Reading a Nanobody Interface Through Successive Edits

The target is the toxin HicA.

Target sequence: MPKIPVITPRRLMKILRSLGFQKDHITGSHFVFYHPQTKKRAVVPRHLKDLPKGTLMSILREVGISKEEFGSLL

The binder is a nanobody, and its residues are numbered straight along the chain shown.

Starting binder sequence: QVQLQESGGGLVQAGGSLRLSCAASGGTRGVVVMGWFRQAPGKEREFVAASSLYLGLTYYADSVRGRFTISRDNAKNTVYLEMNSLKPEDTAVYYCAAARYYSDGESSPSSYDFWGQGTQVTVSS

Predicted complex (target, then binder):
């Protein structure tokens, strides 16, 4: 079973940008990213050192990337 | 140090089909888009097709839409270009390209960081 990675919000946002996501706006303590072609959103916490693993998995599910595929992006 | 190796080129009669492959090796982590370009003698390199590798998006030049199909086999780190209804005008060296950053410019060669050596496709009339 592959391990869920420990990753910072900054690194996740860099990956999202490399996939074509753009920062759309800020809502409270989160950045909202939007992909103009797939119309998907990713909501990333602003102020955490490491993302909670449940939060990371929820974001990946929303954008349609499996845990296994995410390993290829790290 | 991403290395791209094209294969599947050759000589085919007009109306025929050919399947190109591009195998990626080396430091392939973070590659998010792969595509195909072609260059005929005396012409500029032109976009053919591209695939967003994780988001299910595909892109085609108007000249090949409906005839060519790009696809990916993630297990083999390989993208394919299935070319049907080939015409003499498709004769060119076909190059595979890859990038670690998707920038909405997938039809521009400058958006790609890594390039293969090319494979010759010749379509006889």
């Amino acid at each position: 079973m592959p391990k869920i990675p420990v990753i910072t919000p900054r690194r996740l946002m860099k990956i999202l940008r490399s996939l074509g996501f753009q920062k759309d706006h800020i809502t409270g303590s989160h950045f909202v990213f939007y992909h103009p072609q797939t119309k998907k959103r990713a909501v990333v916490p602003r102020h955490l050192k490491d993302l909670p693993k449940g939060t990371l998995m929820s974001i990946l599910r929303e954008v349609g990337i499996s845990k296994e595929e995410f390993g290829s992006l790290l | 140090q991403v290395q791209l190796q094209e294969s599947g080129g050759g000589l085919v009669q007009a109306g025929g089909s050919l399947r190109l492959s591009c195998a990626a090796s080396g430091g392939t982590r973070g590659v998010v888009v792969m595509g195909w370009f072609r260059q005929a003698p005396g012409k500029e390199r032109e976009f053919v097709a591209a695939s967003s590798l994780y988001l299910g998006l595909t892109y085609y030049a108007d000249s090949v839409r409906g005839r060519f199909t790009i696809s990916r086999d993630n297990a083999k780190n390989t993208v394919y270009l299935e070319m049907n209804s080939l015409k003499p005008e498709d004769t060119a060296v076909y190059y595979c390209a890859a990038a670690r950053y998707y920038s909405d410019g997938e039809s521009s060669p400058s958006s790609y960081d890594f390039w293969g050596q090319g494979t010759q496709v010749t379509v006889s009339s």

Complex structures and binding outcomes alike were computed, not measured, so every verdict below is a prediction.

The first trial took the starting design as the incumbent and made three edits: Tyr54 to Asn in the second binding loop (CDR2), and Tyr101 to Gln and Tyr102 to Glu in the third (CDR3). Tyr54 packed on the target's Leu19, Glu69 and Leu73, and Tyr101 on its Arg17 and Ser18. Tyr102 packed on Leu19 and Gly20, hydrogen-bonded to Gln37, and paired backbone to backbone with Ser18. According to the prediction, the three edits together make the binder far worse at holding the target, so the incumbent stayed. The model could not place the variant reliably. The likely reason is the loss of three large aromatic side chains at once.

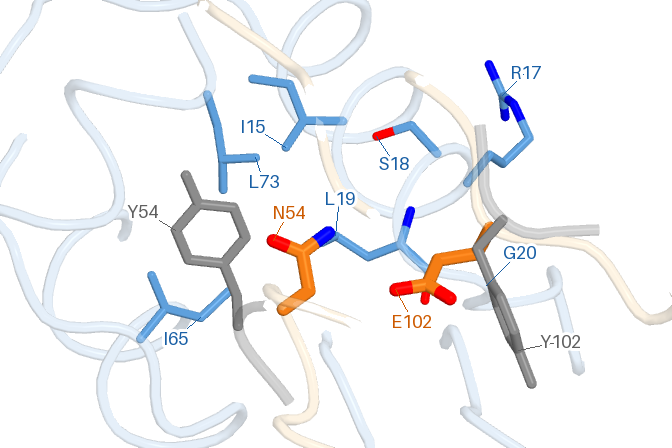
Tyr54 to Asn and Tyr102 to Glu, with the old side chains in gray, the new ones in orange and target residues including Leu19, Gly20 and Leu73 in blue; the variant is laid onto the earlier pose. Only one of the repeated predictions is pictured each time, with dashes for its possible hydrogen bonds; only those that persist from model to model count as bonds in the text.

The second trial paired Leu57 to Ser in CDR2 with Ser103 to Pro in CDR3. Leu57 packed on the target's Gln37 and Thr38, while Ser103 had no lasting contact. It is this pair whose consequences for binding are reported here: predicted binding worsens, and the incumbent was kept. No dependable placement emerged for the variant. Serine is smaller and more polar than leucine, which probably cost packing, though the proline may have contributed.

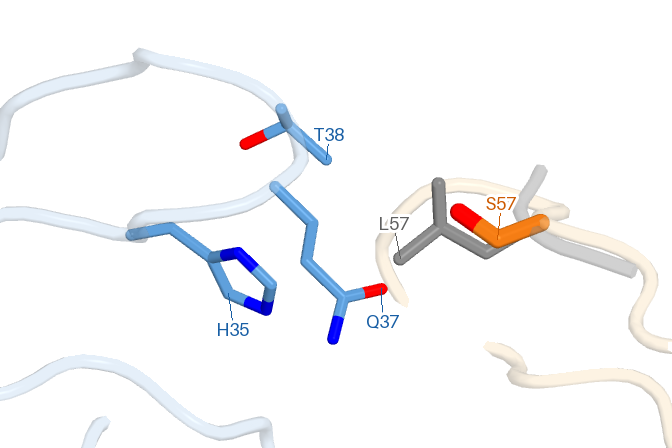
Leu57 to Ser beside the target's His35, Gln37 and Thr38, with the variant laid onto the earlier pose.

The third trial combined Val32 to His in the first loop (CDR1), Leu57 to Tyr and Tyr101 to Glu. Val32 packed on the target's Leu19, Leu57 on Gln37 and Thr38, and Tyr101 on Arg17 and Ser18. The triple variant's predicted affinity, set against the incumbent's, is far lower, and it was dropped. Its position on the target was left unresolved. Replacing small, greasy Val32 with a more polar histidine may have hurt, but the three effects cannot be separated.

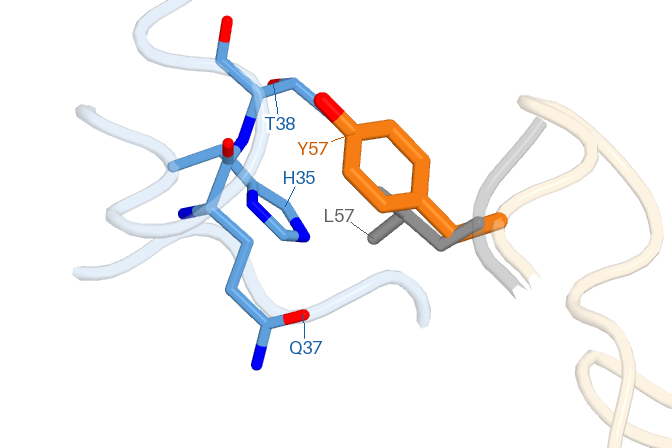
Leu57 to Tyr near the target's His35, Gln37 and Thr38, with the variant laid onto the earlier pose.

The fourth trial brought Leu57 to Arg, Tyr59 to Asp and Tyr101 to Phe. Tyr59, also in CDR2, packed on and hydrogen-bonded to the target's Gln37; Leu57 and Tyr101 had the contacts already described. My guess, following the model, is that this trio weakens binding badly; the incumbent stood. Again the pose was too uncertain to read. Two charged side chains had replaced largely uncharged packing surface, a plausible cause.

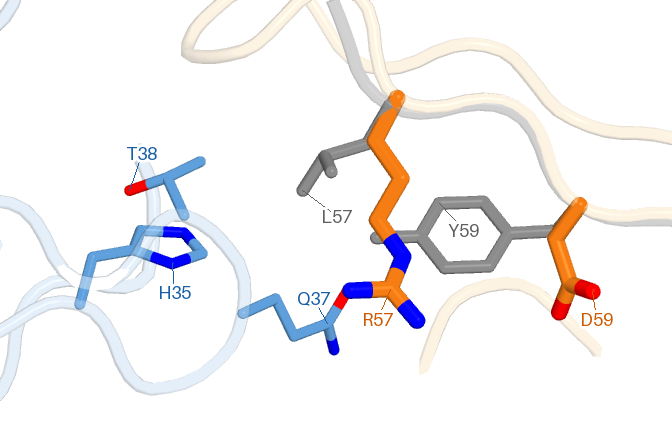
Leu57 to Arg and Tyr59 to Asp around the target's His35, Gln37 and Thr38, with the variant laid onto the earlier pose.

The fifth trial changed Tyr54 to Ser and Arg100 to Gln. Tyr54 covered the target's Leu19, Glu69 and Leu73; Arg100, in CDR3, only grazed Ser18. Judged against the incumbent, the double variant's predicted hold on the target is far looser, so nothing was carried forward. The model gave no trustworthy arrangement. Serine is far smaller than tyrosine, and that lost bulk is the likelier problem, given how little Arg100 touched.

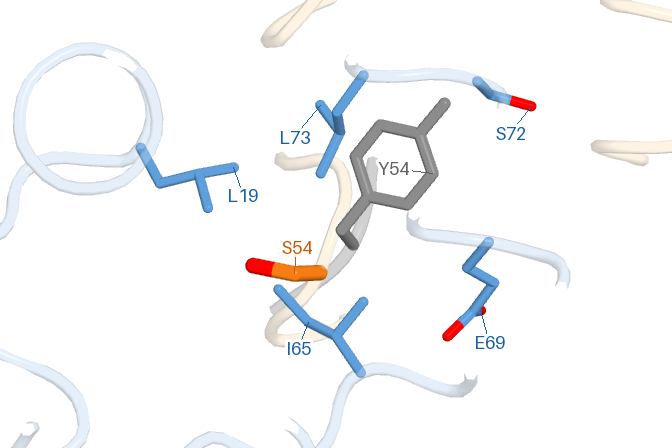
Tyr54 to Ser facing the target's Leu19, Glu69 and Leu73, with the variant laid onto the earlier pose.

The sixth trial joined Arg29 to Thr, Tyr54 to Lys and Asp104 to Thr. The Arg29 side chain, in CDR1, hydrogen-bonded to the backbone of the target's Gly71; Tyr54 packed as before, and Asp104 in CDR3 had no steady contact. Applied to this binder, the three edits yield a much looser predicted binder of the target, and the incumbent remained. The new contacts could not be assigned with confidence. Lysine lacks tyrosine's aromatic ring, which may matter beside Leu19 and Leu73.

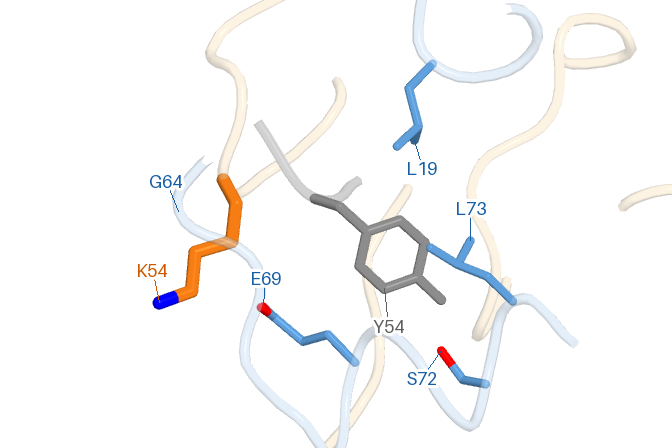
Tyr54 to Lys near the target's Leu19, Glu69 and Leu73.

The seventh trial tried Tyr101 to Trp with Ser111 to Lys, both in CDR3. Tyr101 packed on the target's Arg17 and Ser18; Ser111 touched nothing steadily. According to the prediction, this pair makes the binder better at holding the target, and it became the new incumbent. Trp101 kept the same two neighbors, and Lys111 still made no steady contact. Elsewhere Leu55 gained packing on Thr38 and Tyr102 on Gln37, while Tyr59 lost its packing and hydrogen bond to Gln37. Tryptophan's larger aromatic surface may have helped, though the pair was not separated.

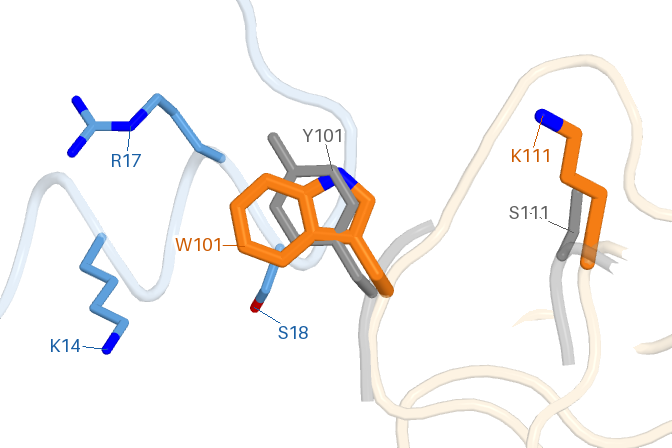
Tyr101 to Trp and Ser111 to Lys, with the target's Lys14, Arg17 and Ser18.

The eighth trial, built on that incumbent, changed Gly30 to Ser in CDR1, Leu57 to Lys and Arg100 to Lys. Gly30 paired backbone to backbone with the target's Ser72, Leu57 packed on Gln37 and Thr38, and Arg100 brushed Ser18. It is this trio whose consequences are reported here: predicted binding worsens greatly, and the incumbent held its place. The model reached no firm pose. A charged lysine is a poor stand-in for greasy Leu57, a likely part of the loss.

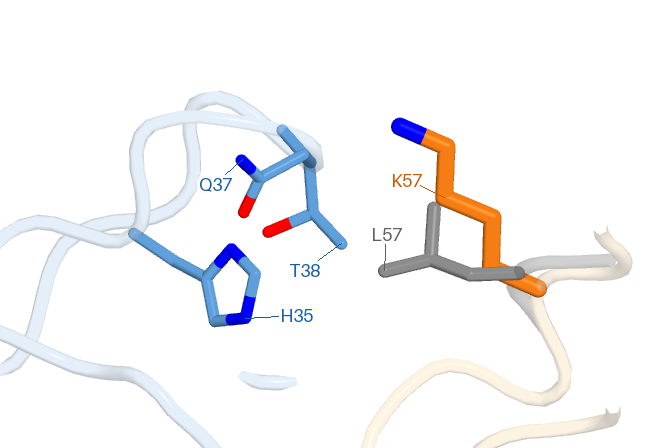
Leu57 to Lys beside the target's His35, Gln37 and Thr38, with the variant laid onto the earlier pose.

The ninth trial made Arg29 to Ile, Leu55 to Tyr and Leu57 to Phe. Arg29 now hydrogen-bonded to the backbone of the target's Leu74. Leu55, in CDR2, packed on Leu19, His35, Thr38 and Ile65, and Leu57 on Gln37 and Thr38. The variant's predicted affinity is far lower than the incumbent's, so it was set aside. Its contacts stayed unresolved. Isoleucine cannot make the hydrogen bond Arg29 made, and the two added rings may have been too bulky.

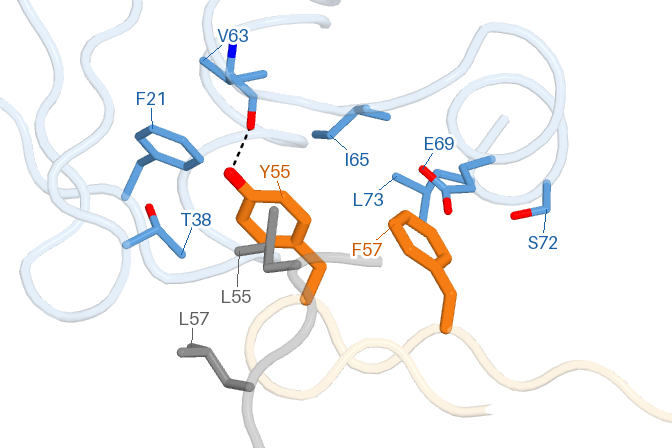
Leu55 to Tyr and Leu57 to Phe, with target residues including Phe21, Thr38 and Ile65.

The tenth trial combined Tyr54 to Met, Leu55 to Tyr and Asp104 to Asn. Tyr54 now packed on the target's Ser72 as well as Leu19, Glu69 and Leu73; Leu55 kept its four neighbors, and Asp104 just met Gln37. My guess, again from the model, is that these edits weaken binding severely; the incumbent survived. No clear placement came out. Methionine is greasy but not aromatic, so greasiness alone may not replace Tyr54.

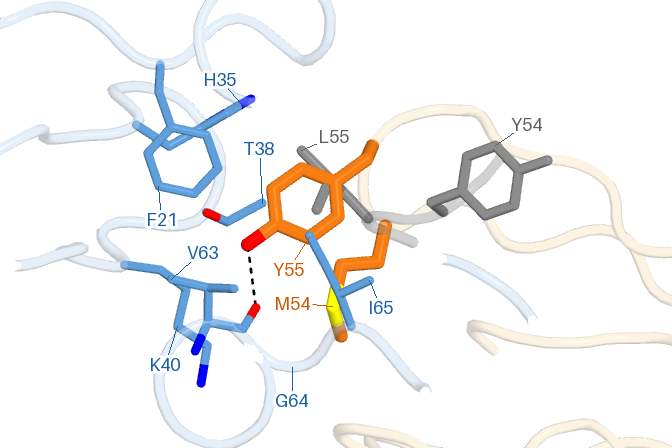
Tyr54 to Met and Leu55 to Tyr, with target residues including Phe21, His35, Thr38 and Ile65.

The eleventh trial changed Tyr54 to His and Leu55 to Ser, neighbors that packed on the target's Leu19 together, with Tyr54 reaching Leu73 and Leu55 reaching Ile65. Judged against the incumbent, the variant's predicted grip is far looser, and it went no further. The model was unsure where it sat. Both replacements are smaller and more polar, which suits a greasy patch poorly.

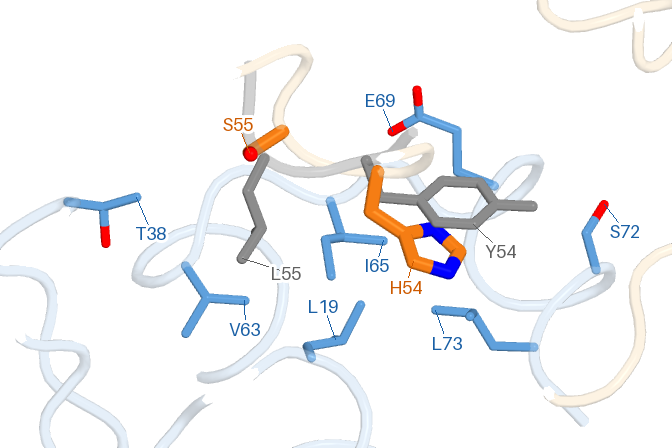
Tyr54 to His and Leu55 to Ser near target residues including Leu19, Ile65 and Leu73, with the variant laid onto the earlier pose.

The twelfth trial made Tyr54 to His, Leu55 to Asp and Trp101 to His. The first two residues packed as just described, and Trp101 lay on the target's Arg17 and Ser18. Applied to this binder, the trio yields a far looser predicted binder, leaving the incumbent in place. Its pose could not be trusted. A negative charge at position 55, next to Leu19 and Ile65, is one likely cost.

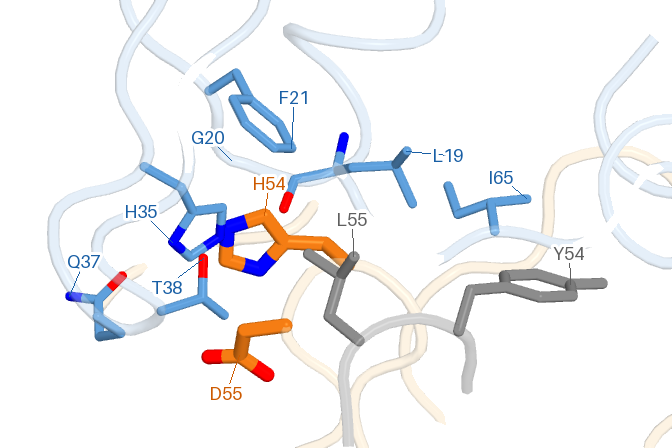
Tyr54 to His and Leu55 to Asp around target residues including Leu19, His35 and Ile65, with the variant laid onto the earlier pose.

The thirteenth trial took Arg29 to Gly, Gly30 to Asn and Tyr102 to His. Arg29 hydrogen-bonded to the backbone of the target's Leu74, and Gly30 paired with Ser72 through its backbone. Tyr102 packed on Leu19, Gly20, His35 and Gln37, with hydrogen bonds to Ser18 and Gln37. According to the prediction, the trio makes the binder far worse at holding the target, and the incumbent stayed. Here the binder shifted: Gly29 and Asn30 merely skimmed Thr38 and Lys40, and His102 found no steady partner. Losing Tyr102's broad contact probably mattered.

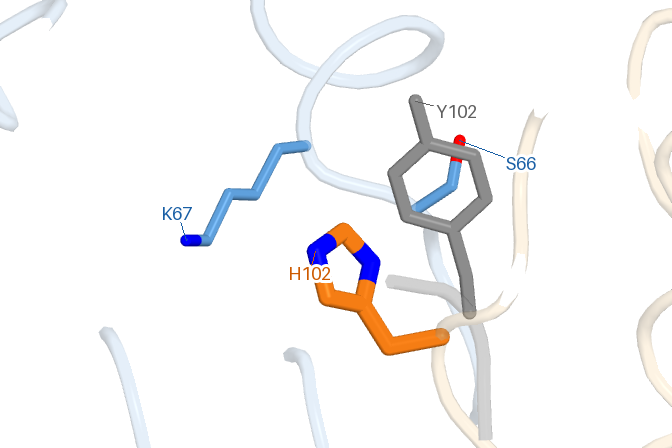
Tyr102 to His with the target's Ser66 and Lys67, the old binder laid onto the new pose.

The fourteenth trial changed Tyr54 to Gly, Leu55 to Glu and Arg100 to Gln. Tyr54 and Leu55 held their usual greasy patch, while Arg100 slightly touched the target's Ser18. It is these edits whose consequences are reported here: predicted binding worsens sharply, and none was kept. The model offered no settled contacts. Glycine removes the side chain at 54 and glutamate puts charge at 55, a plausible double loss.

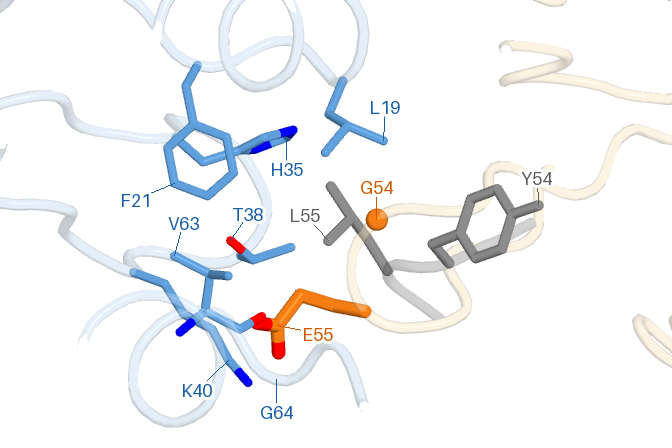
Tyr54 to Gly and Leu55 to Glu, with target residues including Leu19, His35 and Thr38, the variant laid onto the earlier pose.

The fifteenth trial joined Arg29 to Ser, Tyr54 to Lys and Leu55 to Ile. Arg29 bonded to the target's Leu74 backbone, Tyr54 packed on Leu19, Glu69, Ser72 and Leu73, and Leu55 on Leu19, His35, Thr38 and Ile65. The variant's predicted affinity is far below the incumbent's, so it was discarded. Its placement was doubtful. Leucine to isoleucine is a mild swap, so the other two edits are likelier culprits.

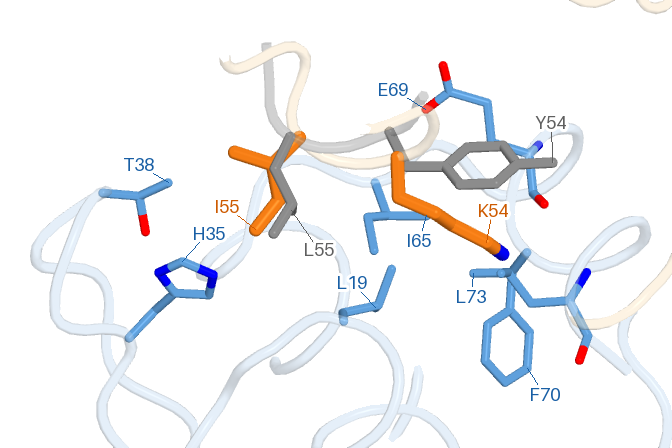
Tyr54 to Lys and Leu55 to Ile near target residues including Leu19, Ile65 and Leu73, with the variant laid onto the earlier pose.

The sixteenth trial made Tyr54 to His, Tyr59 to Asp and Trp101 to Phe. Tyr54 and Trp101 packed as before, and Tyr59 now scarcely met the target's Gln37. My guess, on the model's evidence, is that the trio weakens binding; the incumbent stayed. This time the contacts were readable. His54 kept Leu19 and Leu73 and hydrogen-bonded to Ser72 but lost Glu69, Phe101 kept Arg17 and Ser18, and Asp59 touched nothing steadily. Smaller rings at 54 and 101 may explain the loss.

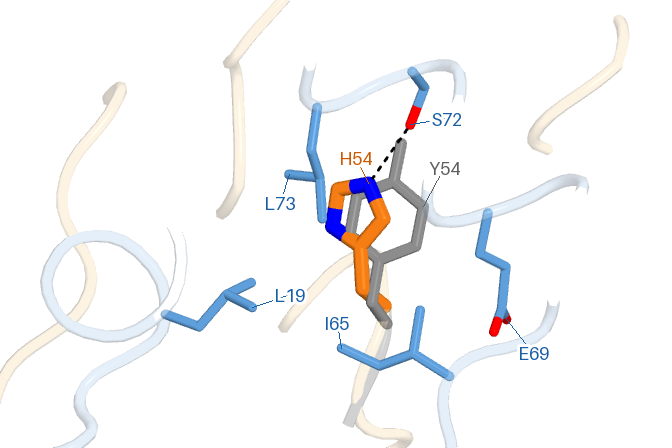
Tyr54 to His with the target's Leu19, Glu69, Ser72 and Leu73.

The seventeenth trial tried Gly30 to Pro, Tyr59 to Phe and Glu106 to Leu. Gly30 paired with the target's Ser72 through its backbone, Tyr59 hardly reached Gln37, and Glu106 in CDR3 had no steady contact. Judged against the incumbent, the variant's predicted hold is firmer, and all three edits were carried forward. Pro30 gave up the backbone bond but packed on Leu73; Phe59 and Leu106 made no steady contact. The new greasy contact may have helped, though the others' shares are unknown.

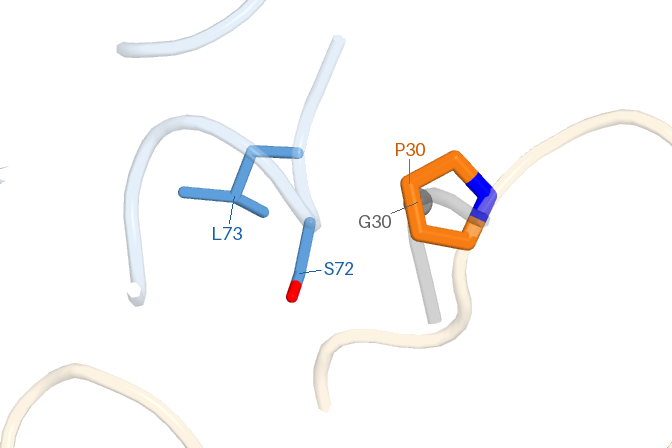
Gly30 to Pro beside the target's Ser72 and Leu73.

The eighteenth trial changed Leu55 to Ile, Asp104 to Gln and Gly105 to Tyr. Leu55 packed on the target's Leu19, Phe21, His35, Thr38 and Ile65; the two CDR3 residues had no steady contact. Applied to this binder, the trio yields a tighter predicted binder, which became the incumbent. Yet Ile55 kept only Leu19 and His35, Gln104 just reached Gln37, and Tyr105 stayed without a steady partner. These contacts do not explain the gain.

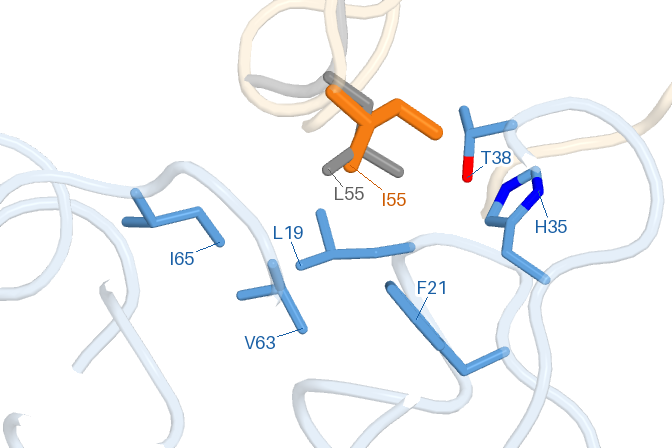
Leu55 to Ile with target residues including Leu19, Phe21, His35 and Ile65.

The nineteenth trial made Ile55 to Tyr and Leu57 to Pro. Ile55 packed on the target's Leu19 and His35, and Leu57 on Gln37 and Thr38. According to the prediction, the pair makes the binder far worse at holding the target, so the incumbent was retained. Tyr55 touched more residues, adding Gly20, Phe21 and Thr38, but Pro57 held nothing steadily. The binder shifted, Tyr54 lost Leu19, and framework Asn74 lost its hydrogen bond to Glu69. The bulkier ring at 55 may have disturbed its surroundings.

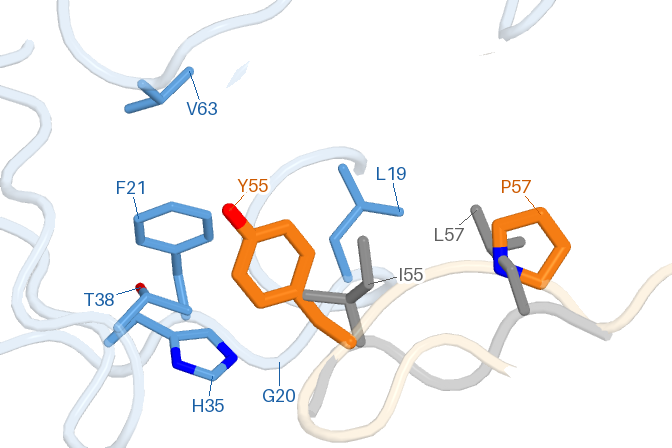
Ile55 to Tyr and Leu57 to Pro with target residues including Leu19, His35 and Thr38, the old binder laid onto the new pose.

The best design overall is therefore the one from the eighteenth trial, predicted to bind far better than the start.

Final binder sequence: QVQLQESGGGLVQAGGSLRLSCAASGGTRPVVVMGWFRQAPGKEREFVAASSLYIGLTFYADSVRGRFTISRDNAKNTVYLEMNSLKPEDTAVYYCAAARWYSQYLSSPSKYDFWGQGTQVTVSS

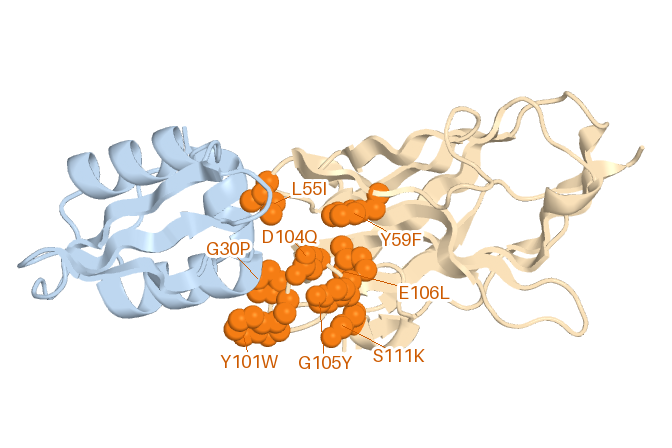
The whole final complex, with the target in pale blue, the binder in pale orange and the side chains that differ from the start as orange spheres.

What this target wants, as far as the predictions go, is a greasy, aromatic surface with a few well-placed hydrogen bonds. They favor keeping Tyr54 against Leu19, Ile65, Glu69, Ser72 and Leu73: every replacement tried there came with a loss, though always alongside other edits. Position 55 favors a compact greasy side chain. Isoleucine appeared in both a losing and a winning group, while tyrosine, serine and acids appeared only in losing ones. Leu57 is best left alone on Gln37 and Thr38, since polar, charged, aromatic and proline substitutes all sat in losing variants.

At position 101, a large aromatic over Arg17 and Ser18 is favored, with tryptophan in the winning pair. Tyr102 deserves keeping for its packing on Leu19, Gly20, His35 and Gln37 and its bonds to Ser18 and Gln37. Pro30 against Leu73 and Val32 against Leu19 complete the greasy contacts. The predictions advise against charge at 55 or 57 and against shrinking Tyr54. Because every trial mixed edits, these are leanings for single positions, not proofs.